# Design review: a minibinder against ParE

The binder covered a mostly helical face of ParE, a plasmid stabilization protein from an unclassified Mesorhizobium. On this surface, leucines, valines and a phenylalanine lay among arginines and acidic residues, with a strand along one edge. The binder was a helical protein of 67 residues that met the target mainly through its first two helices and the loop between them.

Target sequence: MPRQRWRVRLTAAAERDVLGIVLWTAEHFGAEQARRYRATIFAALRDLDDGPDATGTRVRAELGRNLRSLHVARRGRRGRHIILFTTFDNARIEIVRILHDSRDLARHLPADRNEE

Starting binder sequence: MKKEEKIKIKLELAEELLVEARINPNHRVYLYFAFYLLKKVSGGSGSEEFKRVKKILKEFLKEKKKN

Folding the sequences together gives this model.
């Protein structure tokens, strides 16, 4: 039996990240390059349809409970961004941030992981 | 980058999201991101590109409700 499809949705912060990446790429490399990189980001998001254990994902418990990552540079595609996501029991994935891989990931995540 | 160029890029992204939502049922929530982008381009609300993308969103919502 094939695994059930997972619902992948973006937080408001992740939506801003996508828009910011696309705009930045267009400004520095042109609209065509931005279209190509946008396709790379969405291809990585589609890979999560198979669940949080898709090839290339990593558990990032040090950054937060149920937190995982997937680098967009996969299947021959180039890129410098990491998708950070959480999982939920009802087969739902929530994209928390999409950040440049040179960034300190902990500094750019919500500080809620230990605040309750 | 000029405001008009940013608006065009936002509209292209919104259209791509709607195409993804239509083609892949697993990504139907992308229509909400597209809606968010349309709200952000308030200064371009009269453009032909804006009207086209908004029409696609409305048709998608009708189609989803019907089906």

All structures and binding changes described here were predicted by computation, and none was observed in an experiment. Each variant was made by mutating the current lead, meaning the best binder up to that point.

## 1. Lysine 10 to glutamine and glutamate 12 to methionine

In the binder's first helix, Lys10 rested against target Leu19, and Glu12 formed a salt bridge with target Arg35. Computed binding was essentially unaltered by the two mutations, and the starting design remained the current lead.

Gln10 only grazed target Leu19 and Leu23, Met12 lay against target Arg35, and binder Ile9 gained contact with target Ala31. Either the salt bridge contributed little or the new packing offset its loss.

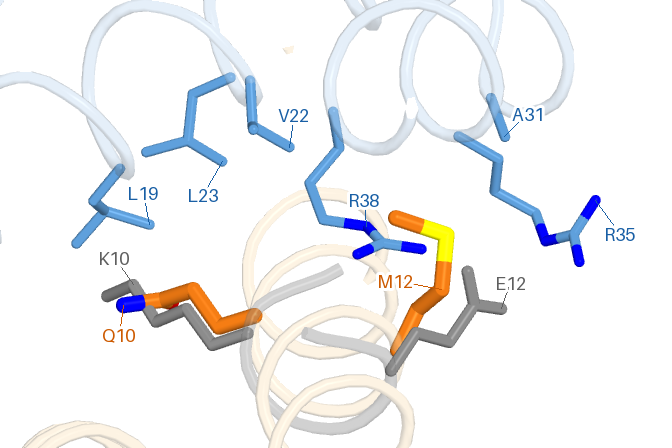
Lysine 10 to glutamine and glutamate 12 to methionine, with old side chains in gray, new ones in orange, and target residues, including Leu19, Leu23 and Arg35, in blue. Each close-up shows one of several predicted models, with close polar atoms joined by dashes; the description keeps to bonds found in a majority of the models.

## 2. Valine 29 to tyrosine and glycine 44 to glutamate

In the binder's second helix, Val29 touched target Arg9, while Gly44 had no lasting contact. With both mutations included, the binder was predicted to outbind the current lead, and both were carried forward.

Tyr29 still lay against target Arg9, and Glu44 stayed off the interface. Binder Asn26 traded a hydrogen bond to the backbone of target Trp6 for packing on that residue and a backbone-to-backbone hydrogen bond with target Val8. Binder Met1 also reached target Leu23. The larger ring may have settled the neighboring loop against the target's strand, although neither mutation was tested alone.

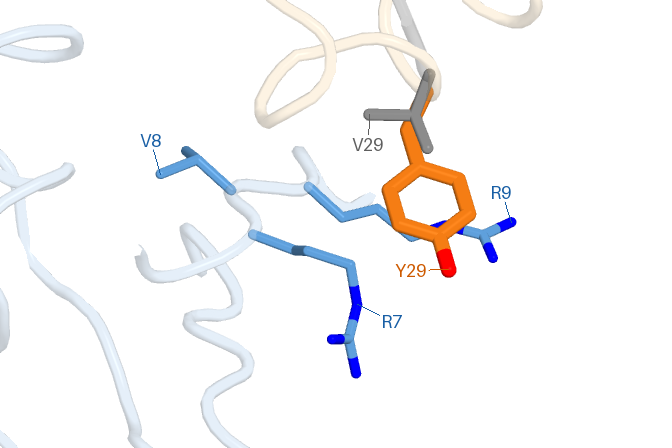
Valine 29 to tyrosine, beside target Arg7, Val8 and Arg9.

## 3. Tyrosine 36 to phenylalanine

Tyr36, in the binder's second helix, only brushed target Glu15 and Arg16. Benchmarked against the current lead, the variant ranked about equally for predicted binding and was not kept.

Phe36 made the same marginal contacts, suggesting that the hydroxyl had been doing little.

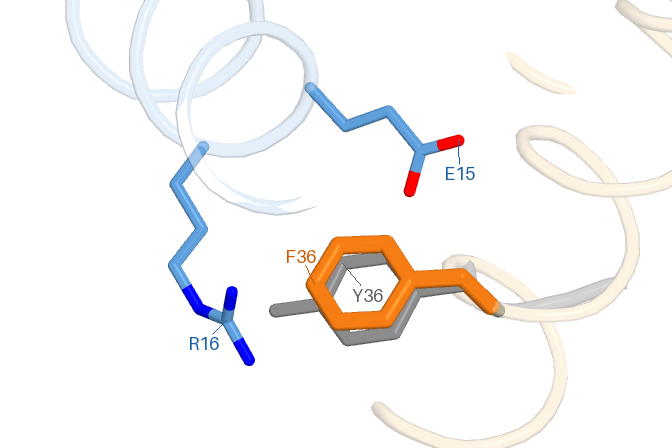
Tyrosine 36 to phenylalanine, with target Glu15 and Arg16.

## 4. Asparagine 26 to glutamate

Asn26, in the binder's loop, lay against target Trp6 and Asp49 and shared a backbone hydrogen bond with target Val8. The prediction classed the mutation as affinity-neutral, and the current lead stood.

Glu26 kept those contacts and added a salt bridge to target Arg5, but placed its negative charge near target Asp49. Binder Lys8 also came close to the like-charged target Arg35. Attraction and repulsion may have roughly cancelled.

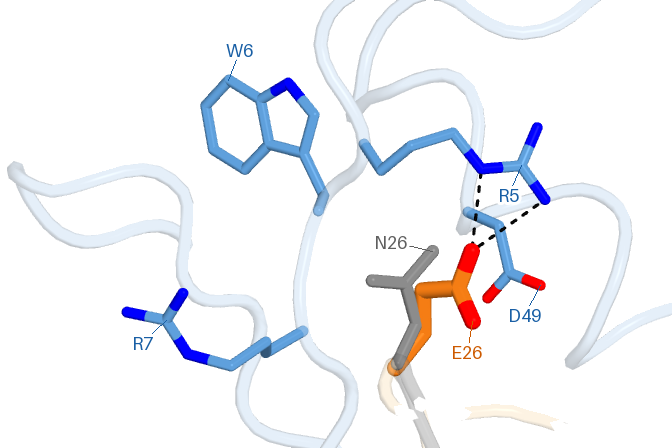
Asparagine 26 to glutamate, among target Arg5, Trp6, Arg7 and Asp49.

## 5. Asparagine 24 to glycine and tyrosine 29 to isoleucine

Binder Asn24 hydrogen-bonded from the loop to target Asp49, and binder Tyr29 touched target Arg9. When this pair was evaluated, the result was a far looser predicted binder than the current lead, and it was discarded.

Gly24 made no lasting contact, while Ile29 still met target Arg9. Binder Asn26 gained contact with target Arg7 but lost its backbone bond to target Val8, and binder His27 came away from target Val8 and Arg46. A flexible glycine could have loosened the loop, but removing the ring at position 29 could also have been responsible.

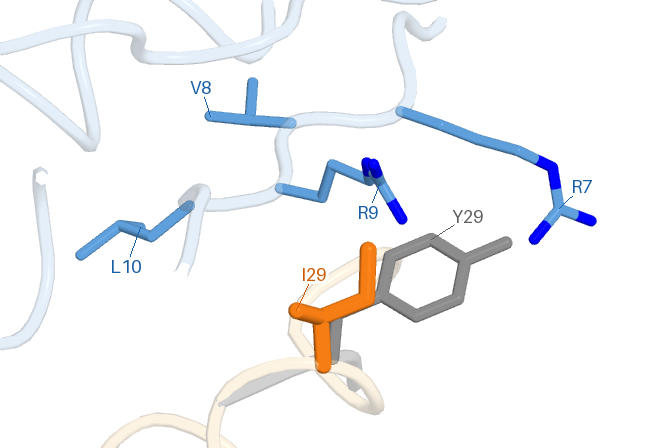
Tyrosine 29 to isoleucine, beside target Arg7, Val8, Arg9 and Leu10.

## 6. Asparagine 24 to tyrosine

This mutation replaced binder Asn24, the loop residue hydrogen-bonded to target Asp49, on its own. The computation gave tighter binding, and the variant became the current lead.

Tyr24 lay against target Arg46 and hydrogen-bonded to it, and the binder shifted on the target. Binder Leu13 moved from target Leu19 to Val22, binder Leu17 gained contact with target Arg38, and binder Glu20 formed a salt bridge with that same arginine. Binder Ile9 drew back from target Leu23 and Ala26. Tyrosine offers an arginine both a flat face and a polar hydroxyl, which probably helped, though the gain may also have come from the repositioned first helix.

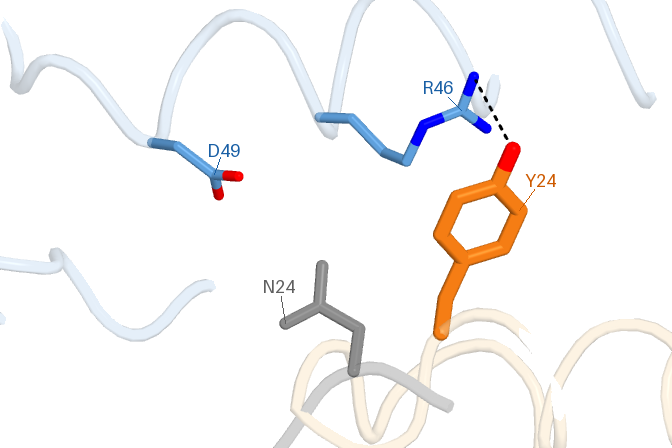
Asparagine 24 to tyrosine, with target Arg46 and Asp49.

## 7. Glutamate 16 to aspartate

Glu16, in the binder's first helix, formed a salt bridge with target Arg38. With aspartate in its place, the binder was expected to track the current lead closely, and the mutation was not adopted.

Asp16 paired with target Arg35 instead. Binder Leu13 also reached that arginine, and binder Ile9 regained target Ala26. With two arginines nearby, the shorter acid apparently found a comparable partner.

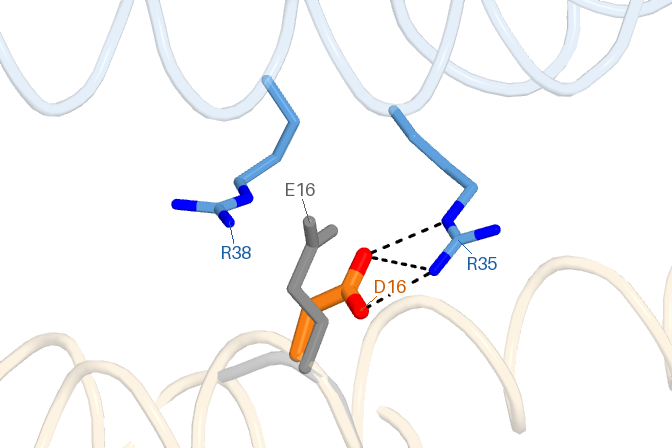
Glutamate 16 to aspartate, with target Arg35 and Arg38.

## 8. Isoleucine 9 to valine

Ile9, in the binder's first helix, only skimmed target Val22, Leu23, Ala26 and Ala31. Compared with the current lead, the variant ranked about level for modelled binding, so isoleucine stayed.

Val9 settled against target Ala26. Trimming a loosely engaged side chain by one carbon seemed to cost little.

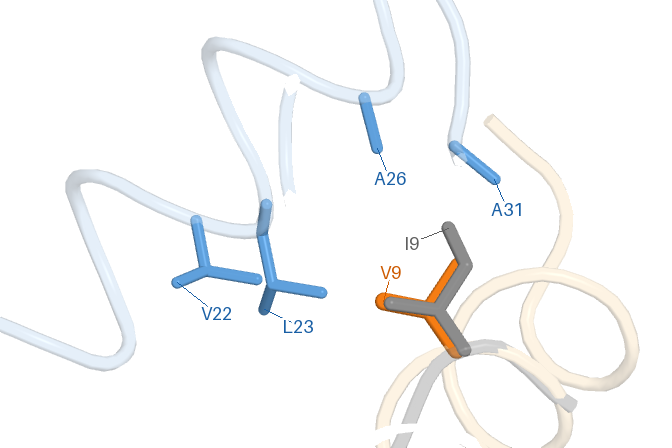
Isoleucine 9 to valine, near target Val22, Leu23, Ala26 and Ala31.

## 9. Leucine 17 to phenylalanine

Leu17, in the binder's first helix, sat against target Arg38 and Phe42. The mutation was classed as strongly affinity-reducing in the prediction and was rejected.

Phe17 touched the same two residues, and binder Lys6 lost contact with target Leu23. These changes did not explain so large a drop. One possibility was that the rigid ring fitted poorly in a space suited to leucine.

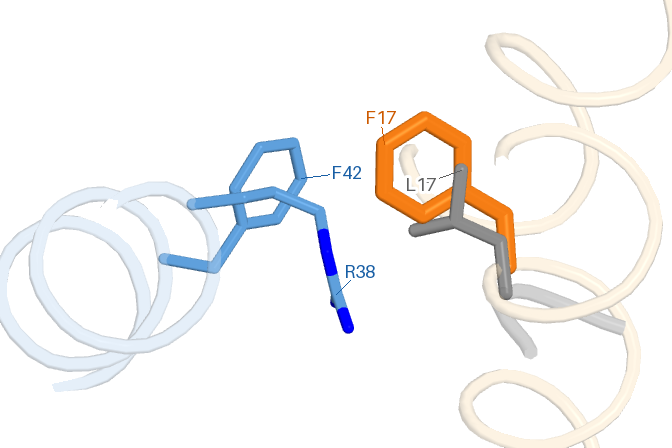
Leucine 17 to phenylalanine, with target Arg38 and Phe42.

## 10. Asparagine 26 to glycine and tyrosine 30 to histidine

In the current lead, binder Asn26 touched target Arg5. Binder Tyr30, in the second helix, lay against target Phe42 and hydrogen-bonded to target Arg46. Evaluated together, the mutations gave a much looser modelled binder, and neither was kept.

Gly26 merely grazed target Arg7, and His30 held no stable contact. The binder shifted, losing the contacts of its Leu17 and Glu20 with target Arg38. Binder Leu13 moved from target Val22 to Phe42, and binder Ile9 returned to target Leu23 and Ala26. Histidine was probably too short to serve both of the tyrosine's partners, although the glycine may have contributed.

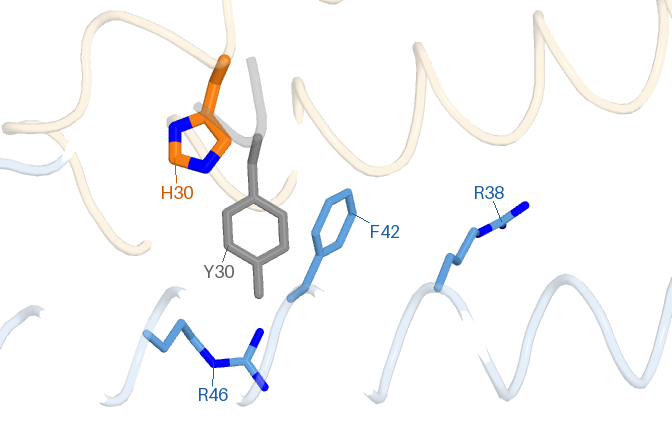
Tyrosine 30 to histidine, with target Arg38, Phe42 and Arg46.

## 11. Tyrosine 36 to phenylalanine, alongside Tyr24

This mutation recurred in a different setting, as binder Tyr36 now packed against target Glu15, Arg16 and Leu19. Computed binding was again about unchanged, and the tyrosine was retained.

Phe36 preserved those contacts. In both settings the hydroxyl appeared dispensable, though the need for the ring itself went untested.

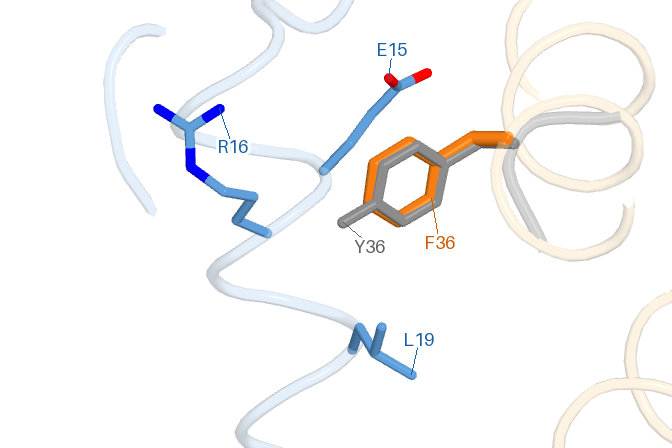
Tyrosine 36 to phenylalanine, with target Glu15, Arg16 and Leu19.

## 12. Lysine 10 to arginine and glutamate 20 to asparagine

In the binder's first helix, Lys10 rested on target Leu19, and Glu20 formed a salt bridge with target Arg38. Carrying both mutations, the binder was predicted to fall far short of the current lead, which stayed in place.

Arg10 scarcely reached target Leu19, and Asn20 only brushed target Phe42. Binder Leu13 and Leu17 both lost target Arg38, with Leu13 also leaving target Val22 for Phe42. The salt bridge may have held Arg38 where the leucines could pack against it, but a cost from Arg10 could not be excluded.

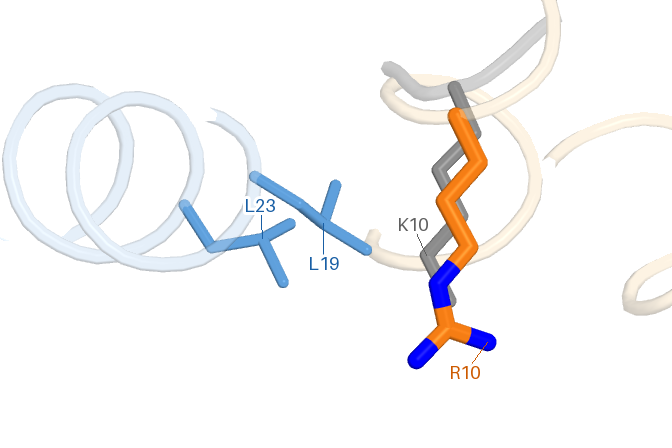
Lysine 10 to arginine, near target Leu19 and Leu23.

## 13. Glutamate 20 to aspartate and tyrosine 30 to histidine

Binder Glu20 paired with target Arg38, while binder Tyr30 engaged target Phe42 and Arg46. Set against the current lead, the variant ranked far lower for predicted binding and was dropped.

Asp20 only skimmed target Phe42 and Arg46, and His30 again found no stable partner. Among other rearrangements, binder Leu17 lost target Arg38 and binder Asn26 lost target Arg5. Keeping the charge at position 20 did not preserve the salt bridge, suggesting that reach mattered too. The loss could not be apportioned between the mutations.

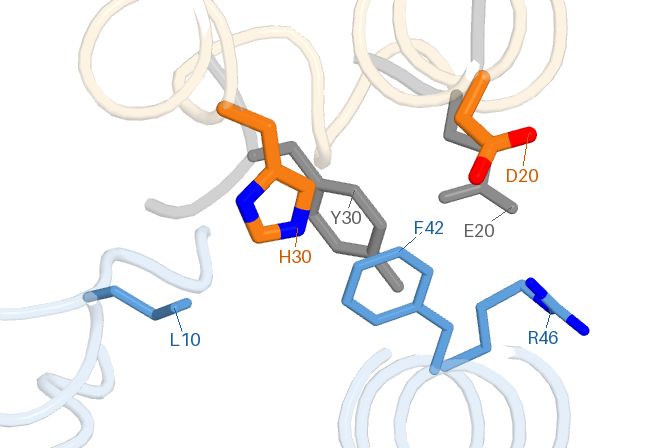
Glutamate 20 to aspartate and tyrosine 30 to histidine, with the old binder overlaid on the new pose, beside target Leu10, Phe42 and Arg46.

## 14. Tyrosine 32 to aspartate

Tyr32, in the binder's second helix, made only glancing contact with target Glu15. The mutation was predicted to be affinity-neutral and was not carried forward.

Asp32 lightly touched target Arg9 and Glu15, and binder Asn26 came away from target Arg5. Tolerance of such different chemistry suggested a peripheral position.

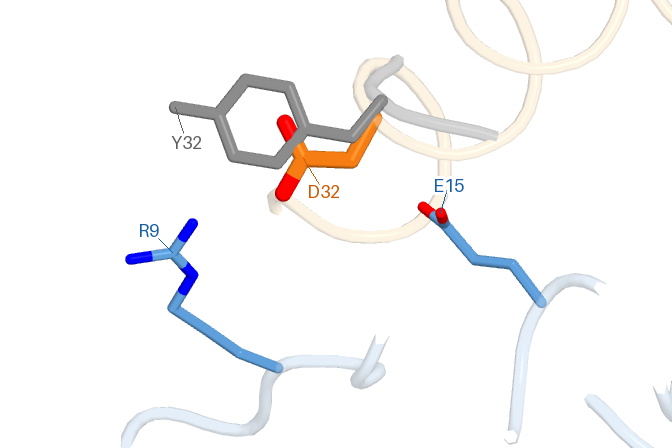
Tyrosine 32 to aspartate, near target Arg9 and Glu15.

## 15. Leucine 17 to valine and leucine 37 to glycine

Binder Leu17 lay against target Arg38 and Phe42, and binder Leu37, in the second helix, covered target Leu19. On evaluation, this variant was a far looser predicted binder than the current lead, and both leucines were retained.

Val17 kept target Arg38 but lost Phe42, and Gly37 had no lasting contact. Binder Tyr29 also lost a hydrogen bond that it made to the backbone of target Arg46 in the current lead. Both mutations removed hydrophobic surface, and glycine tends to destabilize helices, so either could have caused the drop.

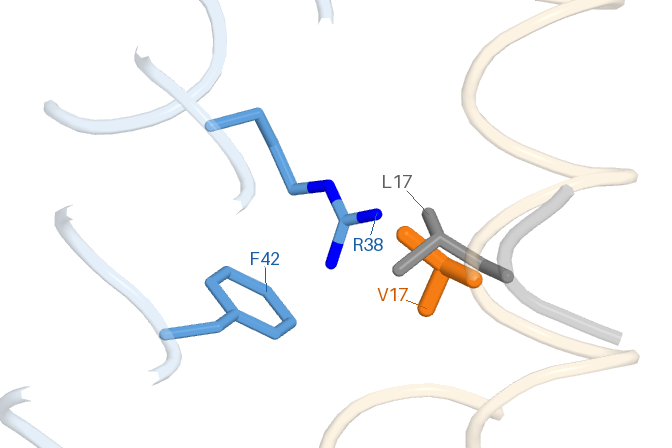
Leucine 17 to valine, with target Arg38 and Phe42.

## 16. Isoleucine 9 to threonine and glutamate 20 to leucine

Binder Ile9 sat loosely by target Val22, Leu23, Ala26 and Ala31, while binder Glu20 paired with target Arg38. The computation gave much weaker binding, and the variant was set aside.

Thr9 met target Leu23, and Leu20 lay against target Phe42, which binder Tyr29 no longer covered. As in the other variants at position 20, binder Leu17 lost target Arg38 and binder Leu13 lost target Val22. Hydrophobic contact apparently could not replace the salt bridge, although the threonine's effect was not isolated.

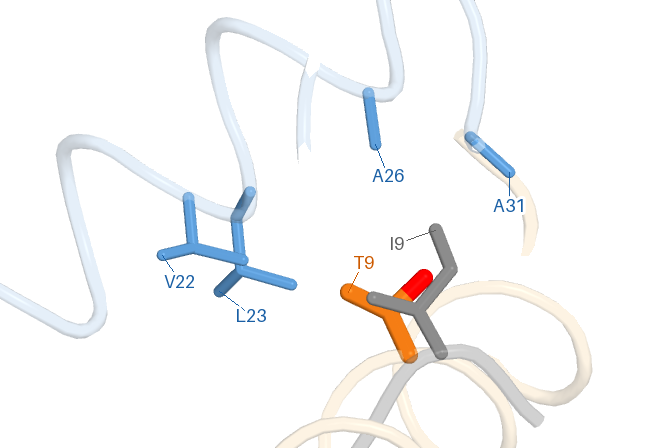
Isoleucine 9 to threonine, near target Val22, Leu23, Ala26 and Ala31.

## 17. Lysine 6 to tyrosine and phenylalanine 33 to tryptophan

Lys6, in the binder's first helix, touched target Leu23, and Phe33, in its second, sat against target Glu15, Val18 and Phe42. With these mutations included, the binder was expected to underperform the current lead, and neither was adopted.

Both new residues kept the old contacts. Tyr6 added a hydrogen bond to target Glu27, and Trp33 reached target Leu10. However, the binder shifted, its Leu13 returned from target Val22 to Leu19, and its Leu17 and Glu20 lost target Arg38. The extra bulk may have gained local contacts at the expense of a more favorable overall placement.

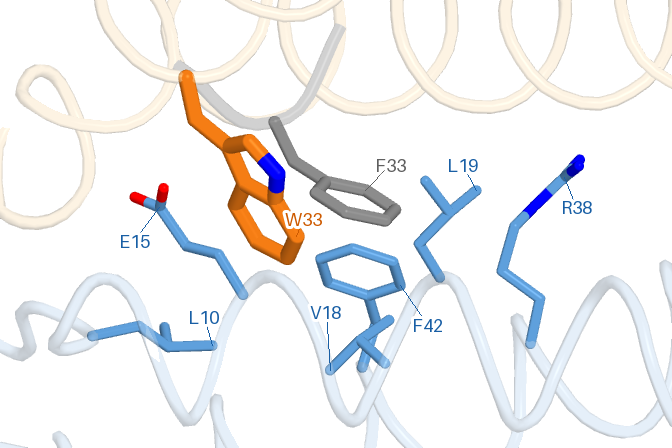
Phenylalanine 33 to tryptophan, among target residues including Leu10, Glu15, Val18 and Phe42.

## 18. Tyrosine 29 to phenylalanine and tyrosine 30 to glutamine

In the current lead, binder Tyr29 nestled among target Val8, Leu10, Phe42 and Leu45 and hydrogen-bonded to the backbone of target Arg46. Binder Tyr30 touched target Phe42 and also hydrogen-bonded to Arg46. Benchmarked against the current lead, the variant ranked lower for computed binding and was not kept.

Phe29 retained the hydrophobic contacts and lay against target Arg46, and Gln30 still reached target Phe42, but both hydrogen bonds disappeared. Binder Glu20 gained a salt bridge to target Arg46, while binder Leu37 lost target Leu19. The missing hydrogen bonds were a plausible cause, with their separate shares unknown.

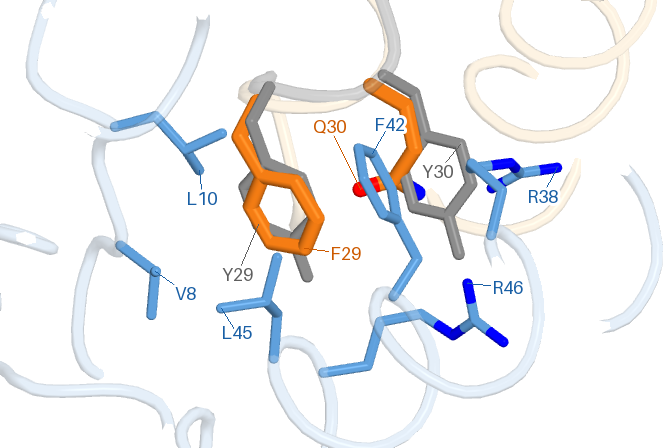
Tyrosine 29 to phenylalanine and tyrosine 30 to glutamine, among target residues including Val8, Leu10, Phe42, Leu45 and Arg46.

## 19. Glutamate 59 to lysine

Glu59, in the binder's third helix, had no lasting contact with the target. The prediction classed this charge reversal as affinity-neutral, leaving the current lead unchanged.

Lys59 likewise made no contact and was probably too distant to matter.

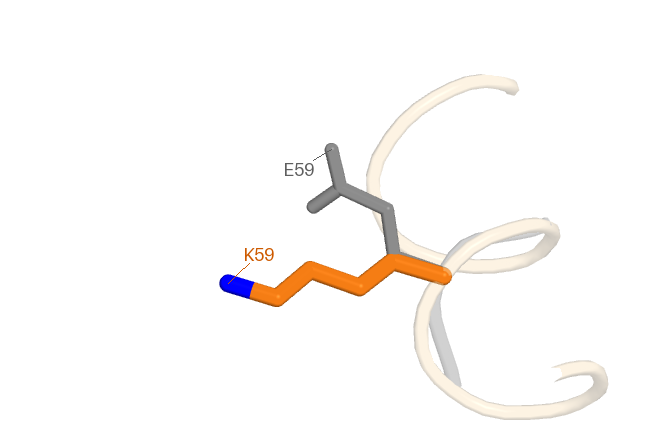
Glutamate 59 to lysine, with no target residue close enough to be drawn.

## The best design and what the target favored

The best design was variant 6, which was predicted to bind more tightly than the start and had a confidently modelled interface. It carried asparagine 24 to tyrosine, valine 29 to tyrosine and glycine 44 to glutamate.

Final binder sequence: MKKEEKIKIKLELAEELLVEARIYPNHRYYLYFAFYLLKKVSGESGSEEFKRVKKILKEFLKEKKKN

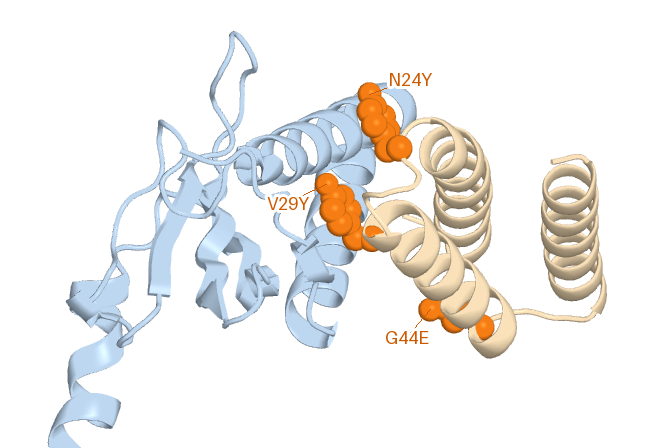
The whole final complex, with the target in pale blue, the binder in pale orange, and side chains that differ from the start as orange spheres.

The predictions favored tyrosines at binder positions 24, 29 and 30, each combining ring packing with a hydrogen bond to target Arg46. Tyr29 covered the hydrophobic patch of target Val8, Leu10, Phe42 and Leu45, though only Tyr24 had its benefit isolated. Around target Arg38, they favored a leucine at binder position 17 and a long acidic side chain at 20, with the evidence for the latter coming from paired mutations. Binder Phe33 and Leu37 extended the hydrophobic cover over target Val18 and Leu19.

Predicted binding tolerated conservative changes at binder positions 9, 16 and 36, and larger ones at 32 and 59. It fell with phenylalanine at 17, and in paired variants that replaced binder Glu20 or Tyr30, introduced glycine at 24, 26 or 37, or enlarged positions 6 and 33 together. Added contacts did not reliably help, and the predictions favored designs that kept both target Arg38 and Arg46 engaged around a closely packed target Phe42.